Minibinder replacements against a CBS domain containing protein

The surface this minibinder covers takes in a long loop near the target's N-terminus, one side of a helix, and a short loop with nearby strands. The target is a CBS domain containing protein from Pseudomonadota, possibly just one domain of it, and the 66-residue binder meets it with its second and third helices. Every structure and binding outcome here is a computational prediction, not a measurement.

Target sequence: MLASLKVKDYMNGTKLTFTPEMEIRRAIHQLIEFKISGAPVIDQRGNMIGFLSEKDCMQVALNAAYQGEAAGRVEEFMHHGVETIDYEASIIDVADIFLRKAYKCMPVIKENRLVGSITRQGILKALEKTANPDSRKPISSQSTKQTIHVSSPN

Starting binder: MREEFFEELYERAKAIVEENEDDEDEIYREFFGLFRELYDEYFPNDPEFFAELLQVAQEILYELLQ

Structure prediction before any mutation:
């Protein structure tokens, strides 16, 4: 039954993470090497504090073009306010979010710690396993989603 | 302790890759769970090394998948 499927069973493992102190050019290299469009930024203890995307890295490219060689740390370019989903959330709850928002993926957390990511493809795999895309559960929504904002330590 | 941690991580990661050779998403999921479990075992009093060691671990798994 689709309503019993949990994010933790269909989420992807995190392929790559950054730290805020990482040099930005190393982070860009890893995005290229791993062939992904962005990755979570975690603090030393594994709490999610931001996200660095290819789009965020375009500012680095512009800085290099205007100022010569760009330098800086991931935290200077990452964005905040990343909407997340709870580890125990139902697939239906996440599917509803993806229908209402333009997200392509969402970080998955357990008690503020990053534990994975869920994509539209992950949801489609769950739906394909049930072979019933018409199943839906009325949303009485205890959504377990969480937005993580990093307070700048400045 | 770090060398012993990464030696065990590497050997168990190889097993994960071999057991799931057609499912990269499952490999990454099991690997991340393994990393967290071993981290808590080897470094129960040192929560501040998590991100650093995870970075190294992710490179190890990437190389195993090549």
């Amino acid at each position: 039954m689709l309503a019993s499927l949990k994010v933790k069973d269909y989420m992807n493992g995190t392929k790559l993470t950054f730290t805020p102190e990482m040099e930005i050019r190393r982070a860009i290299h890893q995005l290229i090497e791993f062939k992904i469009s962005g990755a979570p930024v975690i603090d030393q203890r594994g709490n999610m504090i931001g996200f660095l995307s290819e789009k965020d890295c375009m500012q680095v490219a512009l800085n290099a073009a205007y100022q010569g060689e760009a330098a800086g740390r991931v935290e200077e370019f990452m964005h905040h306010g990343v909407e997340t989903i709870d580890y125990e959330a139902s697939i239906i709850d996440v599917a509803d979010i993806f229908l209402r928002k333009a997200y392509k993926c969402m970080p998955v957390i357990k008690e503020n710690r990053l534990v994975g990511s869920i994509t539209r493809q992950g949801i489609l795999k769950a739906l394909e396993k049930t072979a019933n895309p018409d199943s839906r559960k009325p949303i009485s929504s205890q959504s377990t989603k969480q937005t993580i904002h990093v307070s700048s330590p400045n | 302790m770090r060398e012993e941690f990464f030696e065990e991580l590497y050997e168990r990661a190889k097993a994960i890759v071999e057991e799931n050779e057609d499912d990269e998403d499952e490999i990454y999921r099991e690997f991340f769970g393994l990393f967290r479990e071993l981290y808590d075992e080897y470094f129960p009093n040192d929560p501040e090394f998590f991100a650093e060691l995870l970075q190294v671990a992710q490179e190890i798994l990437y190389e195993l998948l090549q």

Each round makes replacements in the incumbent, the best binder so far, and is compared with it.

1. Here the binder carries Tyr28→Glu + Arg29→Tyr and is predicted to underperform the incumbent. On helix 2, Tyr28 lies against target Gly13 and Lys15. Glutamate gives up Gly13 and forms a salt bridge with Lys15, while binder Glu24 loses its own, so the charge pair merely moves. Position 29 trades a hydrogen bond to the target's Asp9 backbone for contact with Met11 and Asn12.

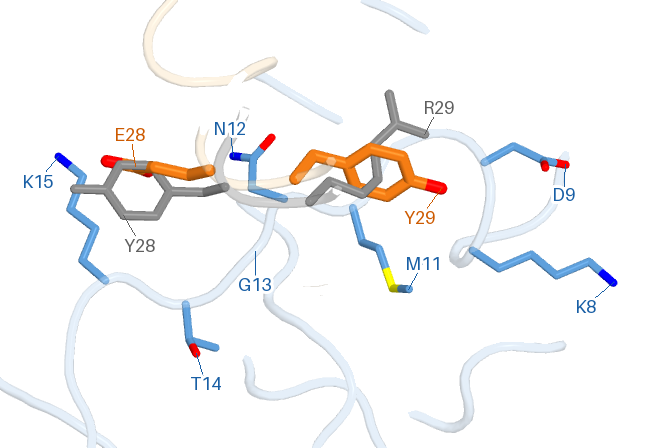
Arg29→Tyr and Tyr28→Glu near target Asp9, Met11 and Lys15, with old side chains gray, new ones orange and target residues blue. The close-ups each come from a single predicted structure, whose polar contacts are dashed; the discussion ignores those that don't recur across predictions.

2. Gln58→His + Glu59→Arg + Tyr62→Gln is likely very detrimental to binding. No reliable complex is predicted, so only the old contacts offer clues. Along helix 3, Gln58 hydrogen-bonds to the backbone and side chain of target Thr17, Glu59 bonds to Gln30, and Tyr62 covers Glu33 and Phe34. Disturbing this whole stretch at once may cost the binder its footing.

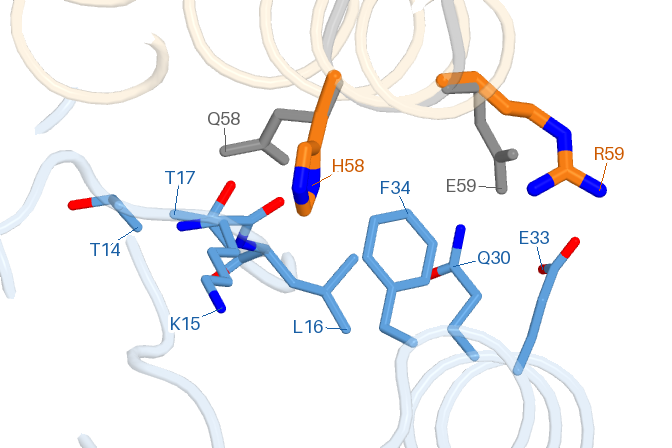
Gln58→His and Glu59→Arg, laid onto the incumbent's pose, near target Thr17, Gln30 and Glu33.

3. Against the incumbent, Phe49→Val + Ala51→Arg likely loses heavily on binding. The model finds no settled placement. Phe49 only grazes target Gln44, whereas Ala51, early in helix 3, nestles against Ile42 and Gln44 and makes a backbone-to-backbone hydrogen bond with the latter. So close an approach may leave no room for arginine.

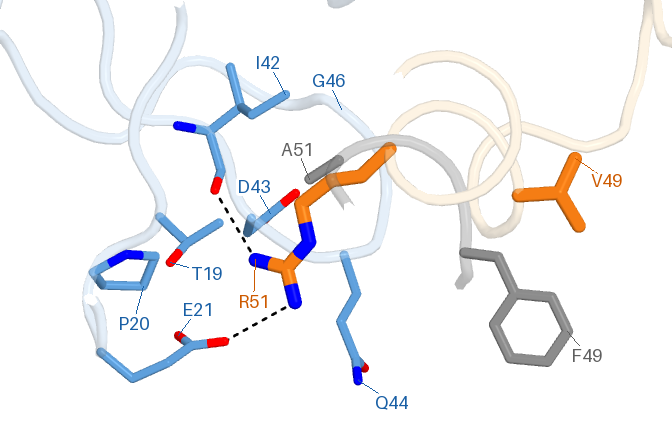
Ala51→Arg and Phe49→Val near target Thr19, Ile42 and Gln44.

4. In the Tyr28→Phe + Ala51→Asn variant, the predicted hold on the target is much weaker. Its position on the target is uncertain. Phenylalanine keeps the ring that meets target Gly13 and Lys15, so suspicion falls more on asparagine, which puts a larger, polar group beside target Ile42.

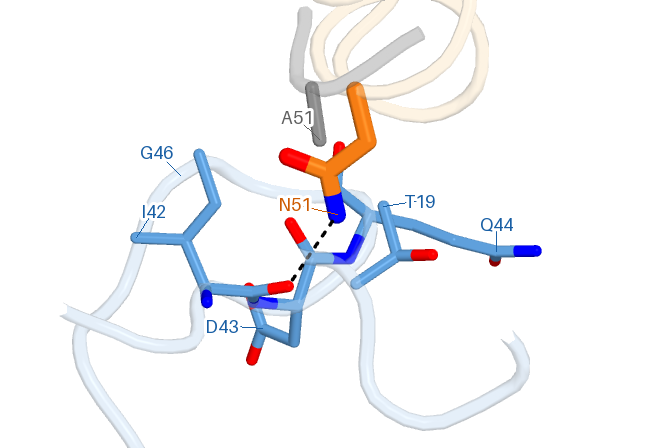
Ala51→Asn near target Thr19, Ile42 and Gln44.

5. This binder carries Arg29→Glu + Phe50→Glu + Tyr62→Lys and is predicted to bind far less well than the incumbent. No dependable arrangement emerges. The replacements remove the rings resting on target Ile42, Arg45 and Gly46 (Phe50) and on Glu33 and Phe34 (Tyr62). Flexible, charged side chains probably cover these patches poorly, despite opposite charges nearby. Position 29 also loses its ability to donate to the target's Asp9 backbone.

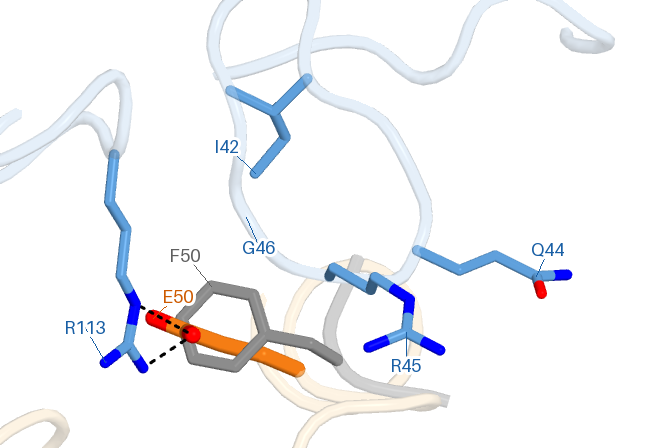
Phe50→Glu near target Ile42, Arg45, Gly46 and Arg113.

6. Arg29→Lys + Phe50→Gln + Gln58→Tyr is likely to harm binding severely. The complex cannot be modelled with confidence. Lysine preserves the charge at 29, but position 50 again loses its ring, and tyrosine is unlikely to reproduce the bonds from Gln58's amide to target Thr17. Either loss could be responsible.

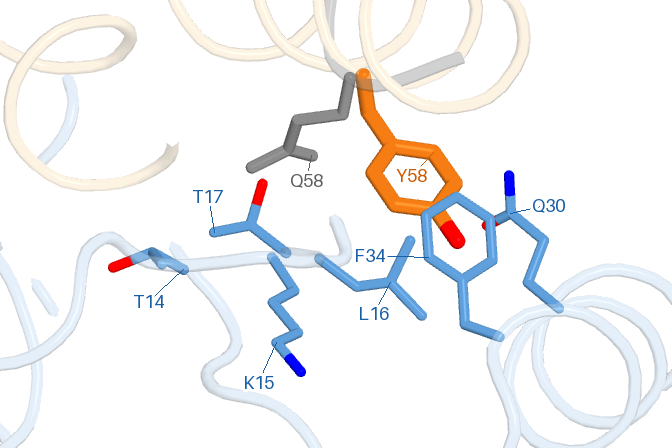
Gln58→Tyr, laid onto the incumbent's pose, near target Lys15, Leu16 and Thr17.

7. Arg29→Lys + Ala51→Arg likely trails the incumbent by a wide margin on binding. The binder has no well-defined seat. Arg51 recurs from round 3 with a different partner, which strengthens the inference that it crowds target Ile42 and Gln44, although lysine at 29 may contribute.

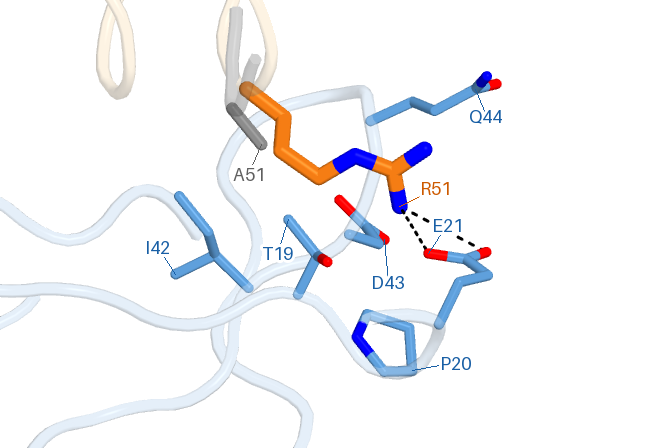
Ala51→Arg near target Glu21, Ile42 and Gln44.

8. With Gly33→Phe + Phe49→Lys, the binder's modelled hold is stronger. Gly33, on helix 2, has no lasting target contact, while phenylalanine reaches target Met11, a suitably nonpolar partner. Replacing glycine may also steady the helix. Lys49, like its predecessor, only brushes target Gln44. Elsewhere, binder Arg29 gains a bond to the target's Met11 backbone and Glu59 a salt bridge with target Arg26, though binder Phe32 loses some packing. This variant becomes the incumbent.

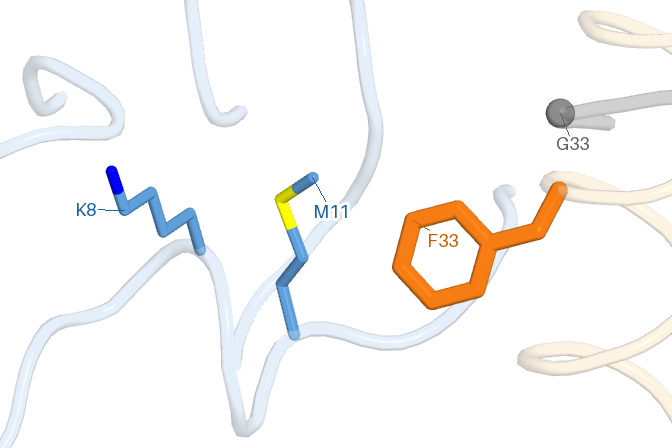
Gly33→Phe near target Lys8 and Met11.

9. The binder with Tyr28→Asn + Lys49→Gln + Ala51→Lys is predicted to fall far short of the incumbent. No trustworthy complex forms in the model. Position 49 is peripheral, so the likelier causes are the missing ring against target Lys15 and another long side chain beside target Ile42 and Gln44.

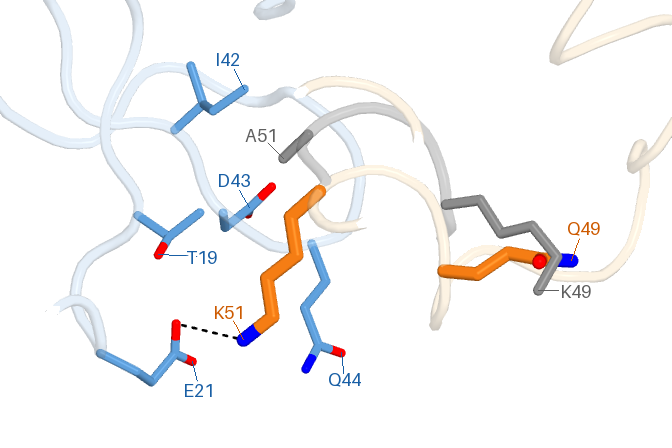
Ala51→Lys and Lys49→Gln near target Glu21, Ile42 and Gln44.

10. Arg29→Leu + Glu59→Asp is likely a major setback for binding. Leucine touches target Met11 and Gly13 but cannot replace arginine's hydrogen bonds to the Asp9 and Met11 backbone. Aspartate keeps glutamate's charge, yet loses the salt bridge to target Arg26 and the bond to Gln30, presumably because it is a carbon shorter. Binder Gln55 also parts from target Met22 and Arg26.

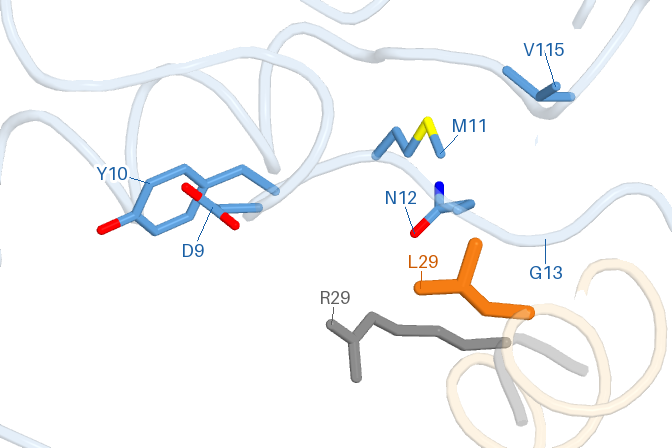
Arg29→Leu near target Asp9, Met11 and Gly13.

11. Against the incumbent, Gln55→Tyr + Tyr62→Trp likely loses badly on binding. Tyr55, midway along helix 3, retains target Met22 and Gln30 but drops glutamine's hydrogen bonds to the Thr17 backbone and Arg26. Trp62 still covers target Glu33 and Phe34, without tyrosine's bond to the Glu33 backbone. Binder Glu59 loses its salt bridge too. The added bulk apparently does not repay the lost polar contacts.

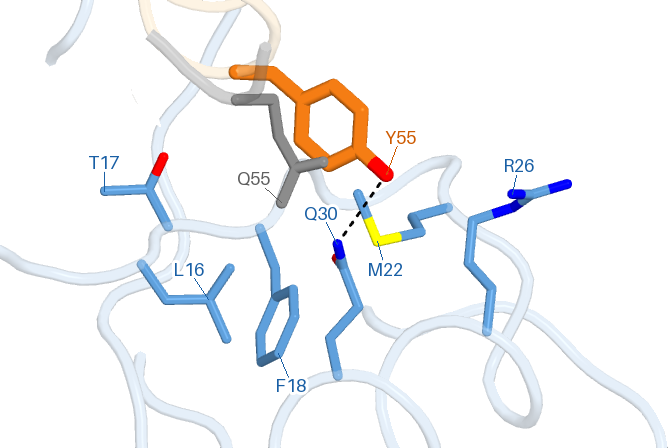
Gln55→Tyr near target Thr17, Met22, Arg26 and Gln30.

12. In the Glu48→Trp + Gln58→Phe variant, the computed hold is far weaker. Trp48, near the start of helix 3, lies on target Gln44 and Arg45 but forfeits the salt bridge to Arg45. Phe58 spreads over target Thr14 to Thr17 with no means of hydrogen-bonding to Thr17. Covering a backbone's polar groups without satisfying them is generally costly, and may be so here.

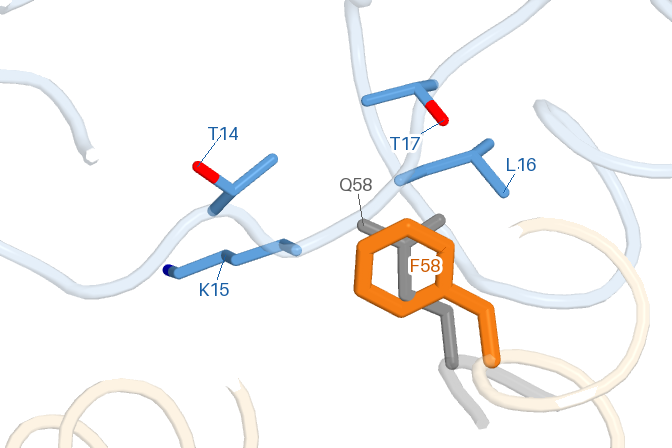
Gln58→Phe near target Thr14, Lys15, Leu16 and Thr17.

13. Carrying Arg36→His + Ala51→Phe + Leu54→Met, the binder is predicted to underperform the incumbent greatly. Its placement is unresolved. Histidine should ease repulsion from target Arg113, and methionine is a mild change for the leucine on target Thr17. Phe51 is the natural suspect, suggesting that even nonpolar bulk fits poorly beside target Ile42.

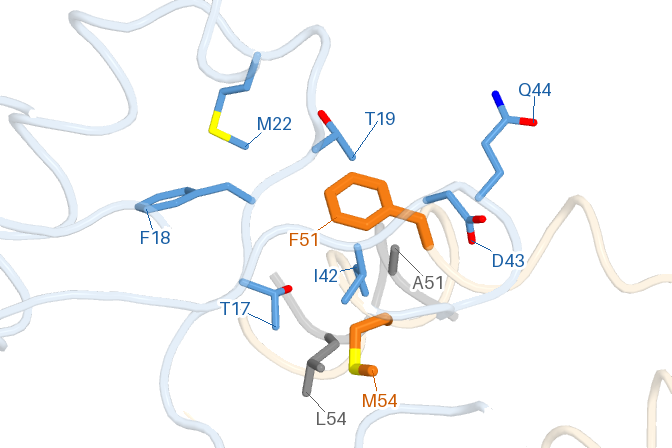
Ala51→Phe and Leu54→Met near target Thr17, Ile42 and Gln44.

14. Phe50→Tyr + Tyr62→Phe is likely beneficial for binding. Both sites stay aromatic. Tyr50 keeps the backbone bond to target Gln44 and the contact with Arg45 and Gly46, exchanging Ile42 for Arg113, a plausible partner for a polar ring. Phe62 still covers target Glu33 and Phe34, though the hydrogen bond goes with the hydroxyl. Binder Phe32 packs more widely, while binder Phe33 leaves target Met11. Neither replacement can be credited alone, and both pass into the new incumbent.

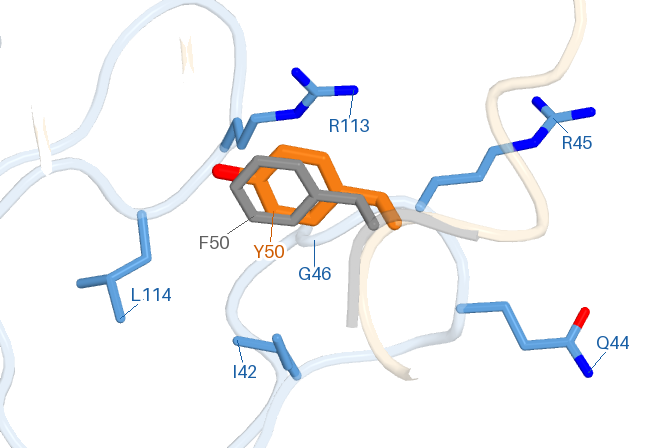
Phe50→Tyr near target Arg45, Gly46 and Arg113.

15. Pro47→Asp + Gln58→Lys + Phe62→Met likely loses to the incumbent by a large margin. No convincing binding mode is predicted. The replacements remove the proline resting on target Arg45, the amide bonded to Thr14 and Thr17, and the ring on Phe34. Lysine can donate hydrogen bonds but cannot accept them, so it is probably a poor substitute for glutamine.

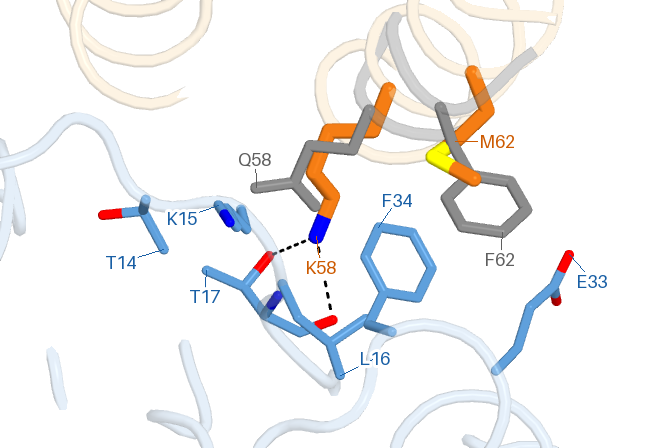
Gln58→Lys and Phe62→Met near target Thr17, Glu33 and Phe34.

16. With Tyr28→Val + Gln55→Gly + Gln58→Gly, the expected hold is much weaker. The model cannot place the binder reliably. The glycines strip away the amides that bond to target Thr17 and may loosen helix 3, while valine offers less surface to target Gly13 and Lys15. Shrinking position 58 thus appears no more helpful than enlarging it.

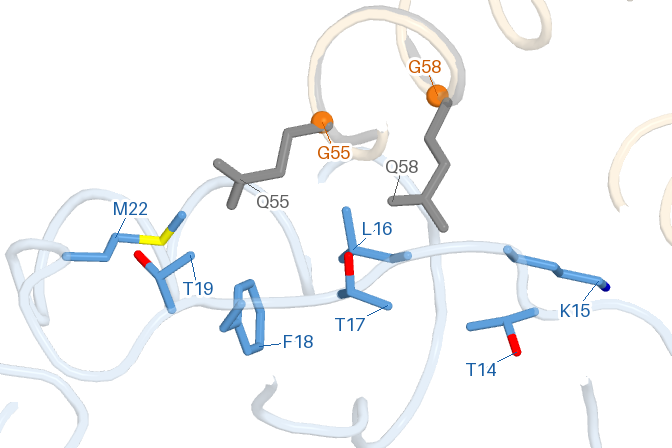
Gln58→Gly and Gln55→Gly, laid onto the incumbent's pose, near target Thr14, Thr17 and Met22.

17. Here the binder carries Asp25→Glu + Phe32→Asn + Glu48→Asn and is predicted to outperform the incumbent. On helix 2, the longer Glu25 settles against target Asn12, which aspartate hardly reached. Asn32 gives up the ring's contact with target Leu114, Val115 and Gly116, but stays on Gly13 and Thr14 and bonds to the Thr14 backbone, as binder Gln58 ceases to. Asn48 holds target Arg45 by a hydrogen bond instead of a salt bridge. A closer polar fit to the loop may explain the gain, and all three are carried forward.

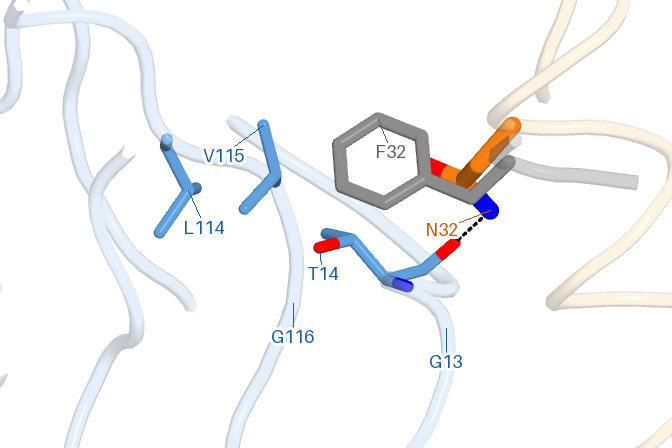
Phe32→Asn near target Gly13, Thr14, Leu114 and Val115.

18. Asp23→Asn + Asp40→Glu + Tyr50→Lys is likely highly detrimental to binding. Position 23, in a binder loop, loses its bond to target Ser140, and position 40, on helix 2, its salt bridge to Arg113. Lys50 scarcely reaches target Gln44 and may be repelled by Arg45 and Arg113. Binder Pro47, Asn48 and Ala51 lose contacts too, as though the start of helix 3 lifts away without the ring.

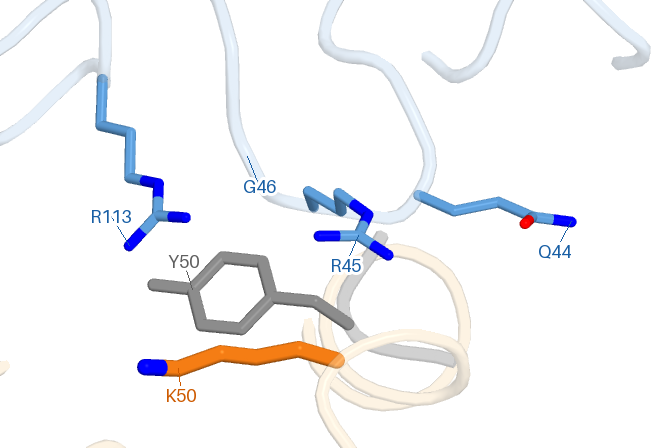
Tyr50→Lys near target Gln44, Arg45 and Arg113.

19. Against the incumbent, Glu25→Leu + Asn32→Asp + Ala51→Pro likely loses heavily on binding. Leu25 makes only glancing contact with target Asn12, and Asp32 keeps the bond to the target's Thr14 backbone but not the packing. Pro51 touches target Thr19, Ile42 and Gln44, yet lacks a backbone NH and loses the bond to Gln44. Neighboring binder contacts with target Arg45 and Arg113 also disappear.

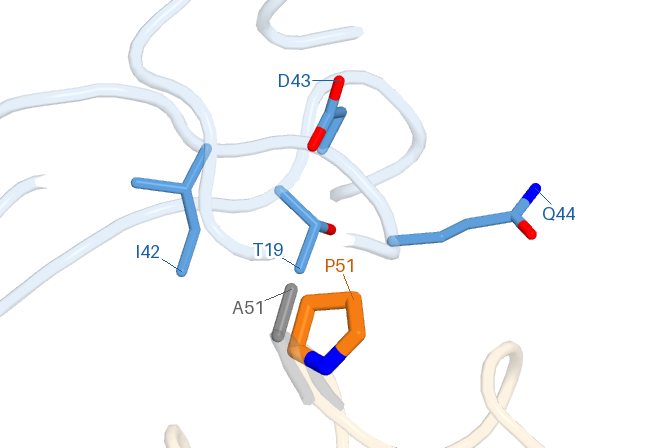
Ala51→Pro near target Thr19, Ile42 and Gln44.

The best design overall is that of round 17, which also retains the replacements from rounds 8 and 14. It is predicted to bind far better than the starting binder, with a confidently modelled interface.

Final binder: MREEFFEELYERAKAIVEENEDDEEEIYREFNFLFRELYDEYFPNDPNKYAELLQVAQEILFELLQ

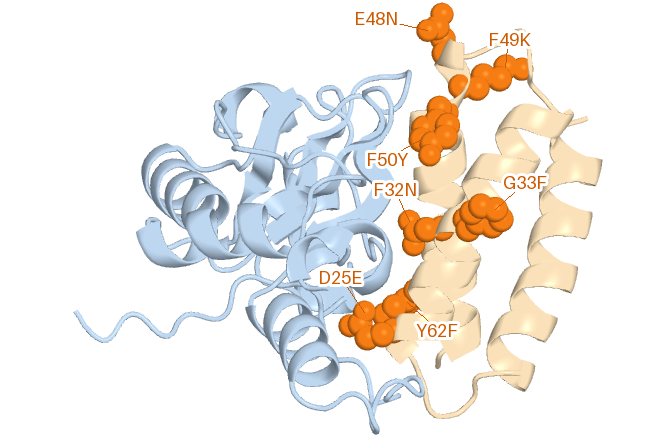
The whole final complex, with the target pale blue, the binder pale orange and side chains that differ from the start as orange spheres.

The predictions favor a binder whose third helix sits close to the target's backbone. They favor alanine at 51, beside target Ile42 and Gln44, and an aromatic ring at 50, over target Arg45 and Gly46, with the backbones of both bonded to Gln44. Further along, they favor glutamines at 55 and 58 for target Thr17, glutamate at 59 for Gln30, and phenylalanine or tyrosine at 62 for Glu33 and Phe34.

On helix 2, the favored design has Glu25 against target Asn12, Tyr28 on Gly13 and Lys15, Asn32 bonded to the Thr14 backbone, and Asp40 paired with Arg113. Binder position 49 appears peripheral, and Phe33 and Arg29 make no steady contact in the final model.

The predictions argue against bulk or proline at 51, nonaromatic side chains at 50, and trading the amides at 55 and 58 for rings or glycine. Because replacements always came in groups, these preferences are inferences, best supported at 50, 51 and 58, where the pattern recurs with different partners.